Antibody Fv variants against a Flavobacteriaceae PH domain-containing protein

The target, a PH domain-containing protein from Flavobacteriaceae or possibly one domain of it, had this sequence: MEERKKWLDAVEKFRIDINTIVICPHCEKGNLIVNDVAFDESEINKGGERFIECLTCGKFEIVLYRRPPENWYSKNNTNGLS

The starting antibody Fv was: VH: QVQLQESGPGLVKPSETLSLTCTVSGFSRRIHFDHWVRQAPGKGLEWLGVIYPSGRTNYNTPFTSRLTISVDTSKNQFSLKLSSVTAADTAVYYCARYELGRGVHWGQGTLVTVSS VL: EIVLTQSPDFQSVTPKEKVTITCRASQSVEYKLHWYQQKPDQSPKLLIKHADTLDSGIPSRFSGSGSGTDFTLTINSLEAEDAATYYCQQFGDLPETFGQGTKLEIK

Backbone model:
């Protein structure tokens, strides 16, 4: 229950500021990263899933957005691809 | 389009280990979770377990001591081993891949019969 | 473990009619529920993801609704090819579980 609350808090922090740094609620060692995946890539604002994952322990949370936040796809880990 | 195909022996003797491989073909760069599901003849679907991108696994409670799911990324395969099988393990075994934001791709299924 | 109970277990229905299948979870799974169609000797086919989102290529006569513990699959104007067994699946808590299935037959 307490860990679940921390995951929900992390979800809210990323909704507000995609660049925030959040420590993994489970392992407390790794940082969380975000990847947004739209249901329809040609119309990304119609909804999708935000995947939030710890790079260290592999724990994750998936958030369904029917109406995505304003920072939807704004970062999308493209910095990690180049 | 991603395609999944199960392979392995269709007949396994009691007390031995059931071993299946799912070969994934087609290109996708999406985050995915790989699952095994089975269905006894005339019965419903039973979730066996999942392997995550990190390599972590979770297994259904009755199988935690007998089940191993593993991945071979170099061959684009994931595998199932179920030890100490009995006639109750006779079922059609499906591999499935959930692609985040998309859906679930299923193999065609393979019947495994546990018989002496 | 979260038990999914479907209703009805079996239904024989006339083409063109509306069919409703329910799935009840023993604990809340939020929106983390899928619906599948399975025809004899075939793999399950995803119909509805996240309780209410139609999968690509699925006819619009299928729809899903609900959240928490009570979920409904609706088939408006049933067609003969809809004869199948339908399953709900939750992925809100481990282990993931399926409902027992609902078999639809067409008169």
């Amino acid at each position: 229950m307490e860990e679940r609350k921390k995951w929900l808090d992390a979800v809210e922090k990323f909704r507000i500021d995609i660049n925030t740094i959040v420590i993994c609620p489970h392992c407390e060692k790794g940082n969380l990263i975000v990847n947004d995946v739209a249901f329809d890539e040609s119309e990304i604002n119609k909804g999708g899933e935000r995947f939030i994952e710890c790079l260290t322990c592999g724990k994750f949370e998936i958030v369904l957005y029917r109406r995505p936040p304003e920072n939807w796809y704004s970062k999308n880990n493209t910095n990690g691809l180049s | 389009q991603v395609q999944l195909q199960e392979s392995g022996p269709g007949l396994v003797k009691p007390s031995e280990t059931l071993s299946l491989t799912c070969t994934v073909s087609g290109f996708s760069r999406r985050i995915h979770f790989d699952h095994w599901v089975r269905q006894a003849p005339g019965k419903g679907l039973e979730w066996l377990g999942v392997i995550y991108p990190s390599g972590r696994t979770n297994y259904n409670t009755p199988f935690t001591s007998r089940l191993t799911i593993s991945v071979d990324t170099s061959k684009n395969q994931f595998s199932l081993k179920l030890s100490s099988v009995t006639a109750a393990d006779t079922a059609v075994y499906y591999c499935a891949r959930y692609e985040l934001g998309r859906g679930v791709h299923w193999g065609q299924g393979t019947l495994v019969t546990v018989s002496s | 473990e979260i038990v999914l109970t479907q209703s009805p277990d079996f239904q024989s229905v006339t083409p063109k009619e509306k069919v409703t299948i329910t799935c009840r979870a023993s604990q809340s799974v939020e929106y983390k529920l899928h619906w599948y169609q399975q025809k004899p000797d075939q793999s399950p086919k995803l119909l509805i993801k996240h309780a209410d989102t139609l999968d690509s290529g699925i006819p619009s006569r299928f729809s899903g609704s609900g959240s928490g513990t009570d979920f409904t699959l609706t088939i408006n104007s049933l067609e003969a090819e809809d004869a199948a067994t339908y399953y709900c699946q939750q992925f809100g808590d481990l282990p993931e579980t399926f409902g027992q299935g609902t078999k639809l037959e067409i008169k």

Residues are numbered sequentially along each chain, not by an antibody scheme, and binder residues are labelled heavy or light. All binding outcomes and structures came from prediction, not measurement.

The site lay mainly on target strands, where Val37, Phe51, Phe60, Ile62 and Leu64 formed a hydrophobic surface beside Glu49. In the starting model, heavy Ile31, Phe33 and Leu100 gathered around target Phe51, while heavy Tyr98, the heavy Gly101 backbone and light His50 hydrogen-bonded to target Glu49. Light Glu30, Lys32 and Asp52 formed salt bridges with target Arg4, Glu61 and Arg66, respectively. Each variant was built on and compared with the current lead, initially the starting design.

Heavy F33Y, in CDR-H1, gave a predicted loss. Phe33 had rested against target Phe51, Phe60 and Ile62, whereas the tyrosine variant could not be placed reliably. Tyrosine adds only a hydroxyl, which may have been costly to bury among these nonpolar side chains.

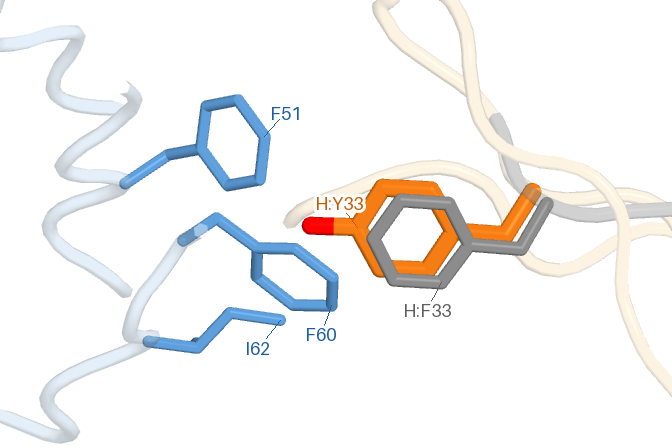
Heavy F33Y is shown with the old side chain in gray, the new one in orange, and target Phe51, Phe60 and Ile62 in blue. Each close-up shows one of several predicted models, with close polar atoms joined by dashes; the description keeps to bonds found in a majority of the models.

In CDR-H3, heavy L100H also produced a predicted loss. The leucine had contacted target Val37, Glu49, Phe51 and Ile62. No dependable model of the histidine complex emerged, but a flat, polar ring was plausibly a poor substitute for an aliphatic side chain on this largely hydrophobic patch.

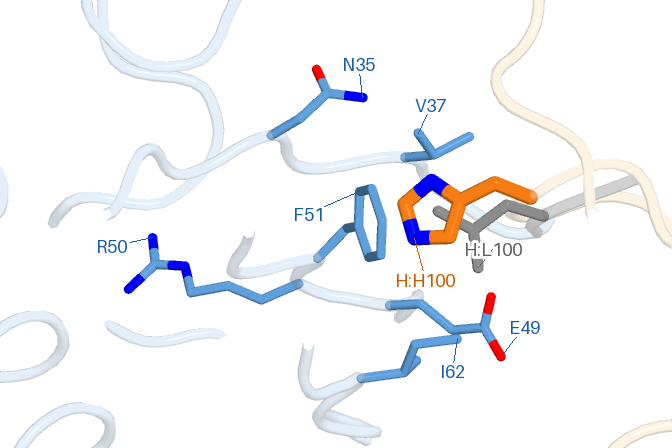
Heavy L100H is shown with target Val37, Glu49, Phe51 and Ile62.

Heavy R29I, in CDR-H1, brought a large predicted gain and became the current lead. Arg29 had only grazed target Leu81, and Ile29 made no consistent target contact in this model. The salt bridge from heavy Arg30 to target Glu41 disappeared, as did the packing of light His50 against target Glu49. These contacts did not explain the gain, although isoleucine may have supported the shape of the loop better than arginine.

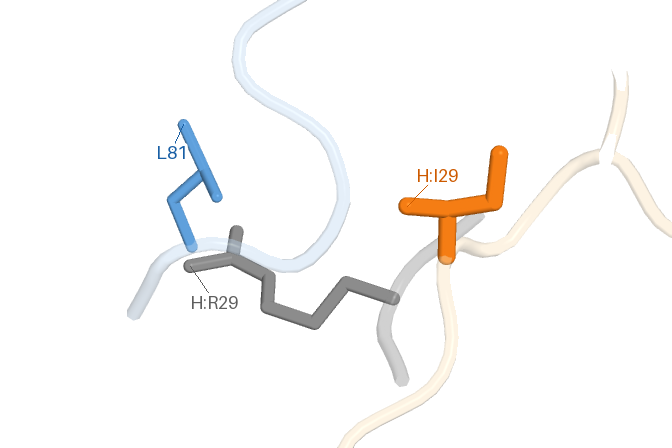
Heavy R29I is shown with target Leu81.

Heavy I31L+F33I resulted in a large predicted loss. Leu31 kept the contacts of Ile31 with target Asn35 and Phe51. Ile33, however, gave up target Phe51 and Phe60 and scarcely reached Ile62, and heavy Leu100 stopped packing against target Glu49. Removal of the aromatic ring probably contributed, but this variant alone could not separate the two mutations.

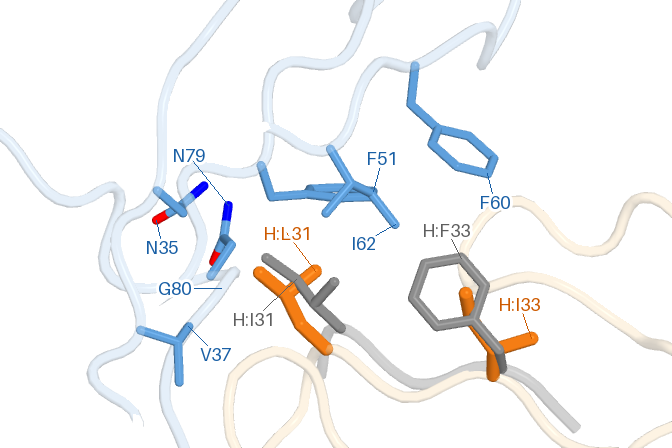
Heavy I31L+F33I is shown with target residues including Asn35, Phe51, Phe60 and Ile62.

Heavy R30K + light G92F yielded a large predicted gain, and both mutations were carried forward. In the preceding lead, heavy Arg30 had formed a salt bridge with target Glu53 and touched Asn79, while Lys30 found no steady partner here. In CDR-L3, Phe92 lay against target Arg4, where glycine had made no lasting contact. An aromatic ring can pack favorably along an arginine, which offered a possible explanation, but neither mutation was tested alone.

Neighboring contacts also shifted. Light Lys32 gained a hydrogen bond to the target Ile62 backbone, and light Lys49 met target Phe39. Heavy Arg56 moved its packing from target Gly58 to Cys57 and was no longer close to the like charge of target Lys59.

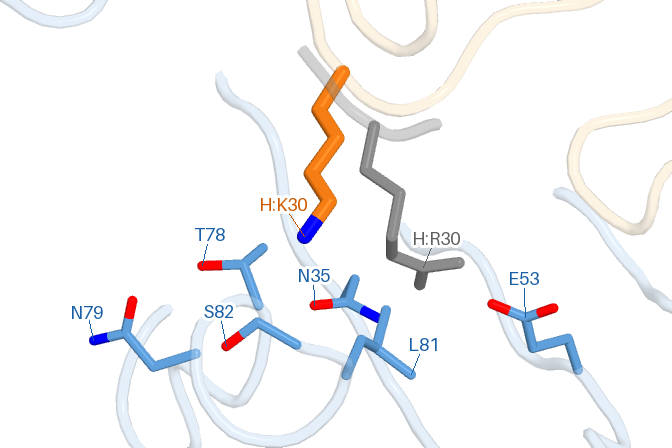
Heavy R30K is shown with target residues including Asn35, Glu53 and Asn79.

A predicted loss followed heavy G101T in CDR-H3. Threonine preserved the backbone hydrogen bond that glycine had made to target Glu49, added one to the Ala38 backbone, and packed against target Val37, Ala38, Phe39, Gly48 and Glu49. Among other shifts, heavy Ile31 left target Asn35 and heavy Arg56 left target Cys57. The added contacts did not account for the outcome; making room for a branched side chain may have strained the loop or displaced its neighbors.

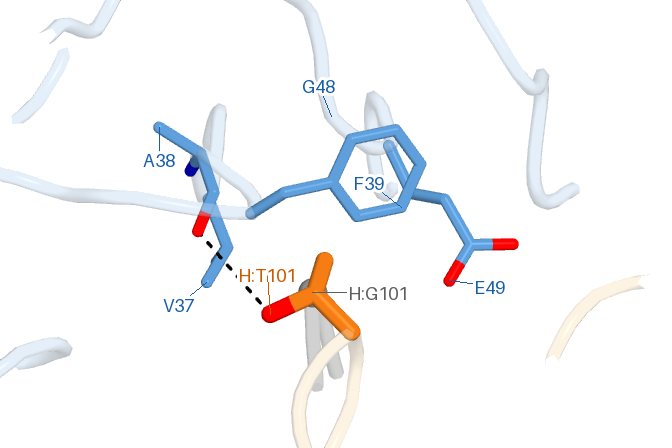
Heavy G101T is shown with target Val37, Ala38, Phe39, Gly48 and Glu49.

At the same position, heavy G101K caused a large predicted loss. Glycine had brought its backbone within hydrogen-bonding reach of target Glu49, but the lysine variant had no trustworthy bound arrangement. Such a close approach probably left little space for a long, charged side chain.

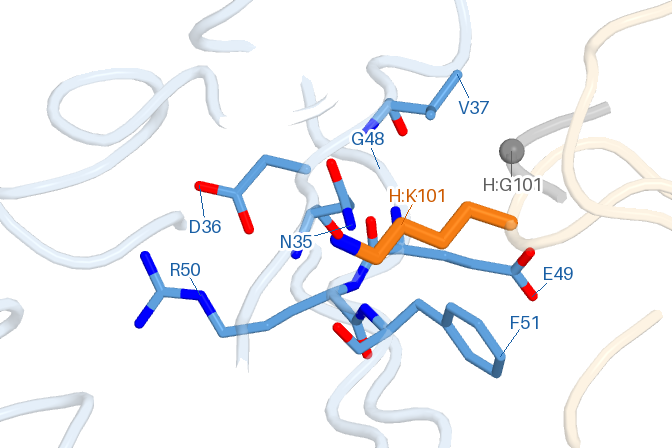
Heavy G101K is laid onto the earlier design's pose, with target residues including Val37, Gly48, Glu49 and Phe51.

For light H50I, in CDR-L2, the outcome was a large predicted loss. Both residues packed against target Leu64, but only histidine hydrogen-bonded to target Glu49. Light Lys32 also lost its bond to the target Ile62 backbone, and light Thr53 lost contact with Leu64. The position appeared to need a polar group facing the carboxylate as well as bulk against the leucine.

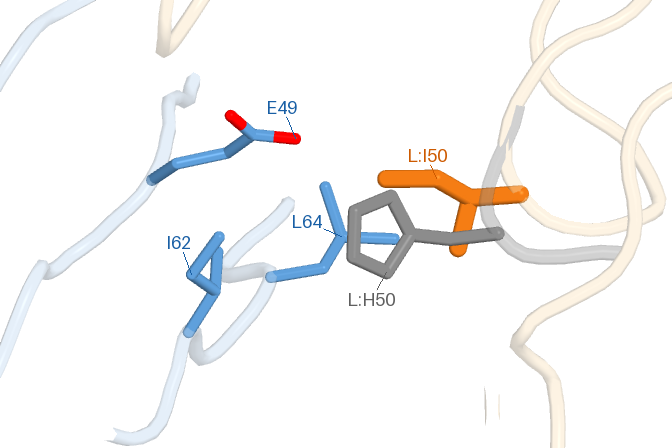
Light H50I is shown with target Glu49, Ile62 and Leu64.

Heavy G101P led to a large predicted loss. Proline touched target Val37, Ala38 and Phe39, but it has no backbone amide hydrogen, and the bond that glycine had made to target Glu49 was absent. Heavy Tyr98 lost its own hydrogen bond to Glu49, heavy Leu100 its packing there, and heavy Arg102 its bond to the target Ala38 backbone. The rigid ring seemed to have unsettled much of the CDR-H3 contact surface.

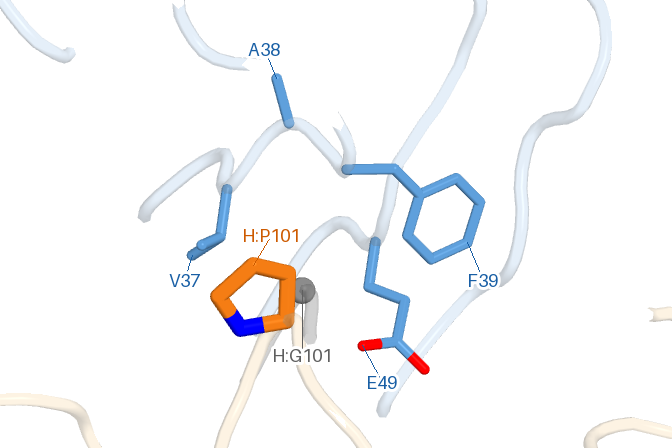
Heavy G101P is shown with target Val37, Ala38, Phe39 and Glu49.

With heavy F33Y+G101Y, the predicted loss was again large. The mutations altered both the ring that sat against target Phe51, Phe60 and Ile62 and the glycine bonded to target Glu49. The modelled complex was too uncertain for new contacts to be read. F33Y had been unfavorable on the starting design, and a bulky residue at heavy position 101 may have compounded the problem.

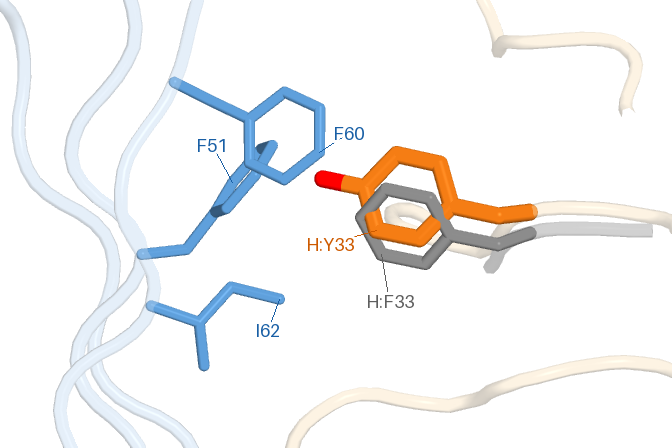
Heavy F33Y is shown with the variant laid onto the earlier design's pose, beside target Phe51, Phe60 and Ile62.

Light E30D, in CDR-L1, gave a large predicted loss. Aspartate retained the salt bridge that glutamate had formed with target Arg4, and light Lys32 no longer sat near that arginine's like charge. The contacts therefore offered no clear cause. A side chain shorter by one methylene may have held the salt bridge in a less favorable geometry.

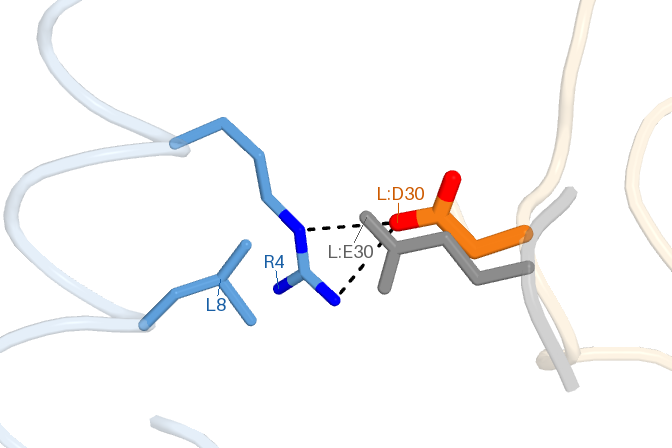
Light E30D is shown with target Arg4 and Leu8.

Heavy F33I, this time alone, produced a predicted loss. Isoleucine kept contact with target Phe60 but not with Phe51 or Ile62, suggesting that the broad phenyl ring was needed to span the cluster. Taken with the tyrosine variants, this pointed to a preference for a side chain both aromatic and fully nonpolar.

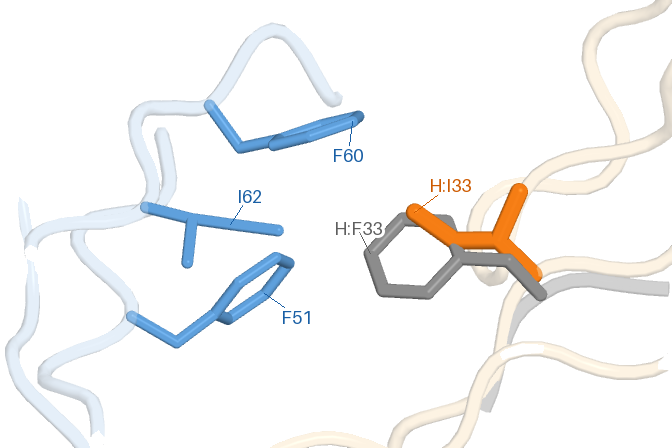
Heavy F33I is shown with target Phe51, Phe60 and Ile62.

In CDR-H2, heavy P53Y gave a predicted gain and was kept in the current lead. Proline had only brushed target Phe51, whereas tyrosine packed against Phe51 and Glu53 and hydrogen-bonded to the latter. Its ring and hydroxyl apparently suited this boundary between hydrophobic and acidic surface. Nearby, heavy Arg56 exchanged a hydrogen bond to the target Cys57 backbone for one to the Leu55 backbone. Heavy Tyr98 gained packing against target Glu49, while heavy Leu100 lost contact with target Ile62.

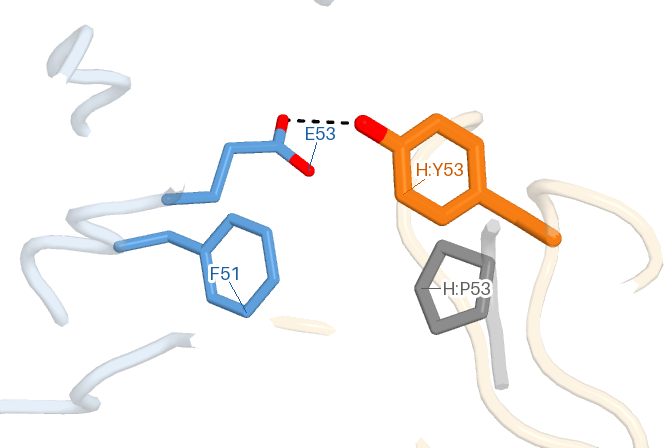
Heavy P53Y is shown with target Phe51 and Glu53.

Heavy Y53R registered a predicted loss against the new lead. Arginine formed a salt bridge with target Glu53 but did not reproduce the tyrosine's packing against Phe51 and Glu53. Heavy Arg56 also lost its hydrogen bonds to the backbone of target Leu55 and Thr56. Charge pairing seemed insufficient to replace the ring.

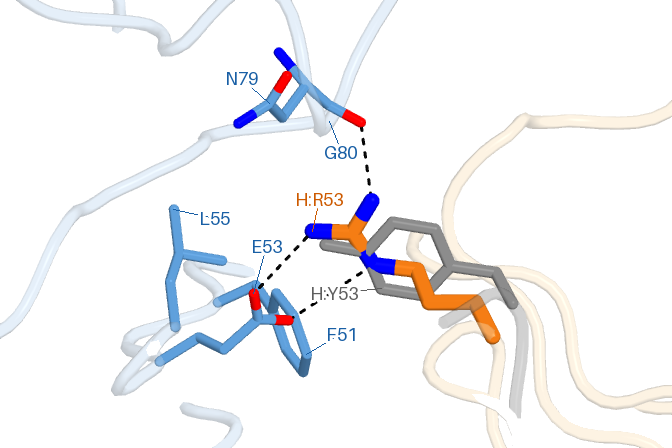
Heavy Y53R is shown with target residues including Phe51, Glu53 and Leu55.

Heavy Y53D likewise came out as a predicted loss. Aspartate held no persistent contact with the target, and heavy Arg56 traded its bond to the target Leu55 backbone for one to Cys57. The short side chain probably could not reach target Phe51, and its negative charge would be unwelcome near target Glu53.

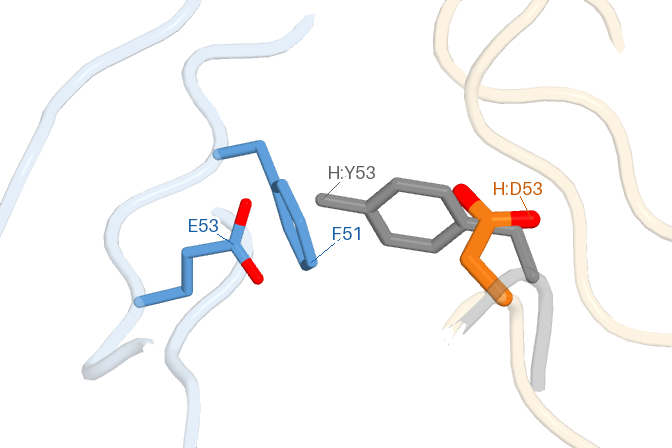
Heavy Y53D is shown with target Phe51 and Glu53.

Heavy G101K, repeated on the lead containing heavy Tyr53, again incurred a large predicted loss. The complex could not be modelled with confidence, so the fate of the backbone bond to target Glu49 was unknown. The change in CDR-H2 had apparently done nothing to make room for lysine in CDR-H3.

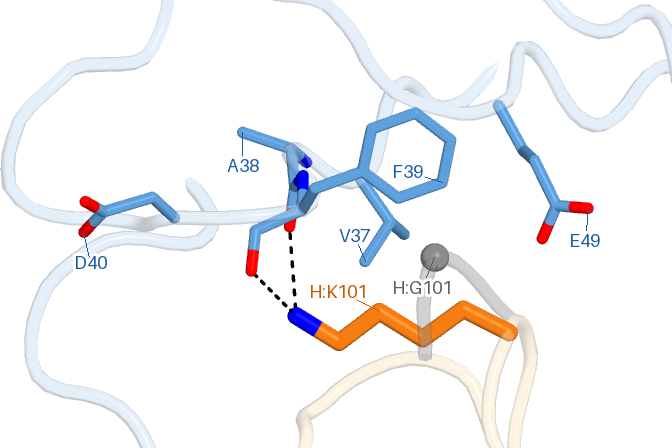
Heavy G101K is shown with target Val37, Ala38, Phe39, Asp40 and Glu49.

Heavy Y98H, in CDR-H3, resulted in a predicted loss. Tyrosine had hydrogen-bonded to target Glu49 and packed against Glu49 and Ile62, while histidine made only marginal contact with either. Heavy Leu100 regained its contact with Ile62, which did not make up the difference. Histidine can donate a hydrogen bond, but it was probably too short to do so from this position.

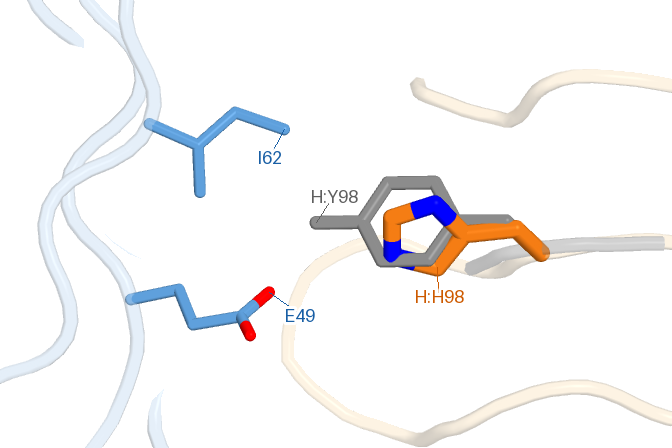
Heavy Y98H is shown with target Glu49 and Ile62.

The best design overall carried heavy R29I+R30K+P53Y and light G92F: VH: QVQLQESGPGLVKPSETLSLTCTVSGFSIKIHFDHWVRQAPGKGLEWLGVIYYSGRTNYNTPFTSRLTISVDTSKNQFSLKLSSVTAADTAVYYCARYELGRGVHWGQGTLVTVSS VL: EIVLTQSPDFQSVTPKEKVTITCRASQSVEYKLHWYQQKPDQSPKLLIKHADTLDSGIPSRFSGSGSGTDFTLTINSLEAEDAATYYCQQFFDLPETFGQGTKLEIK

It showed a large predicted gain over the start, and its interface was modelled with confidence. In this model heavy Ile29 touched target Val37 and heavy Lys30 touched target Asn79, although neither contact had been steady when the mutations were introduced.

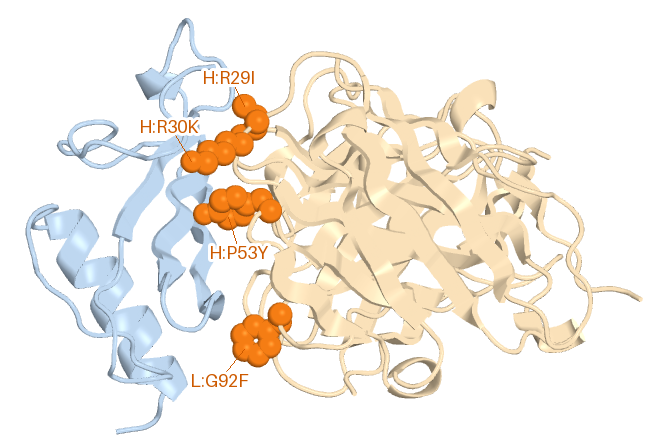
The whole final complex is shown with the target in pale blue, the binder in pale orange, and the side chains that differ from the start as orange spheres.

Overall, the predictions favored a binder that covered the target's hydrophobic strands while supplying hydrogen bonds to its glutamates. Around target Phe51, that meant phenylalanine at heavy 33, leucine at heavy 100, and tyrosine at heavy 53, which also bonded to target Glu53. Target Glu49 was best served by tyrosine at heavy 98, histidine at light 50 and the unobstructed backbone of glycine at heavy 101. At target Arg4, the favored design used glutamate at light 30 and phenylalanine at light 92, the latter tested only together with heavy Lys30. Isoleucine was preferred to arginine at heavy 29.

The predictions argued against adding polar groups at heavy 33 or 100, shortening the side chains at heavy 33, heavy 98 or light 30, placing either charge at heavy 53, and removing the hydrogen bond at light 50. Every replacement tried for heavy Gly101 was disfavored, even one that kept its backbone bond and added contacts.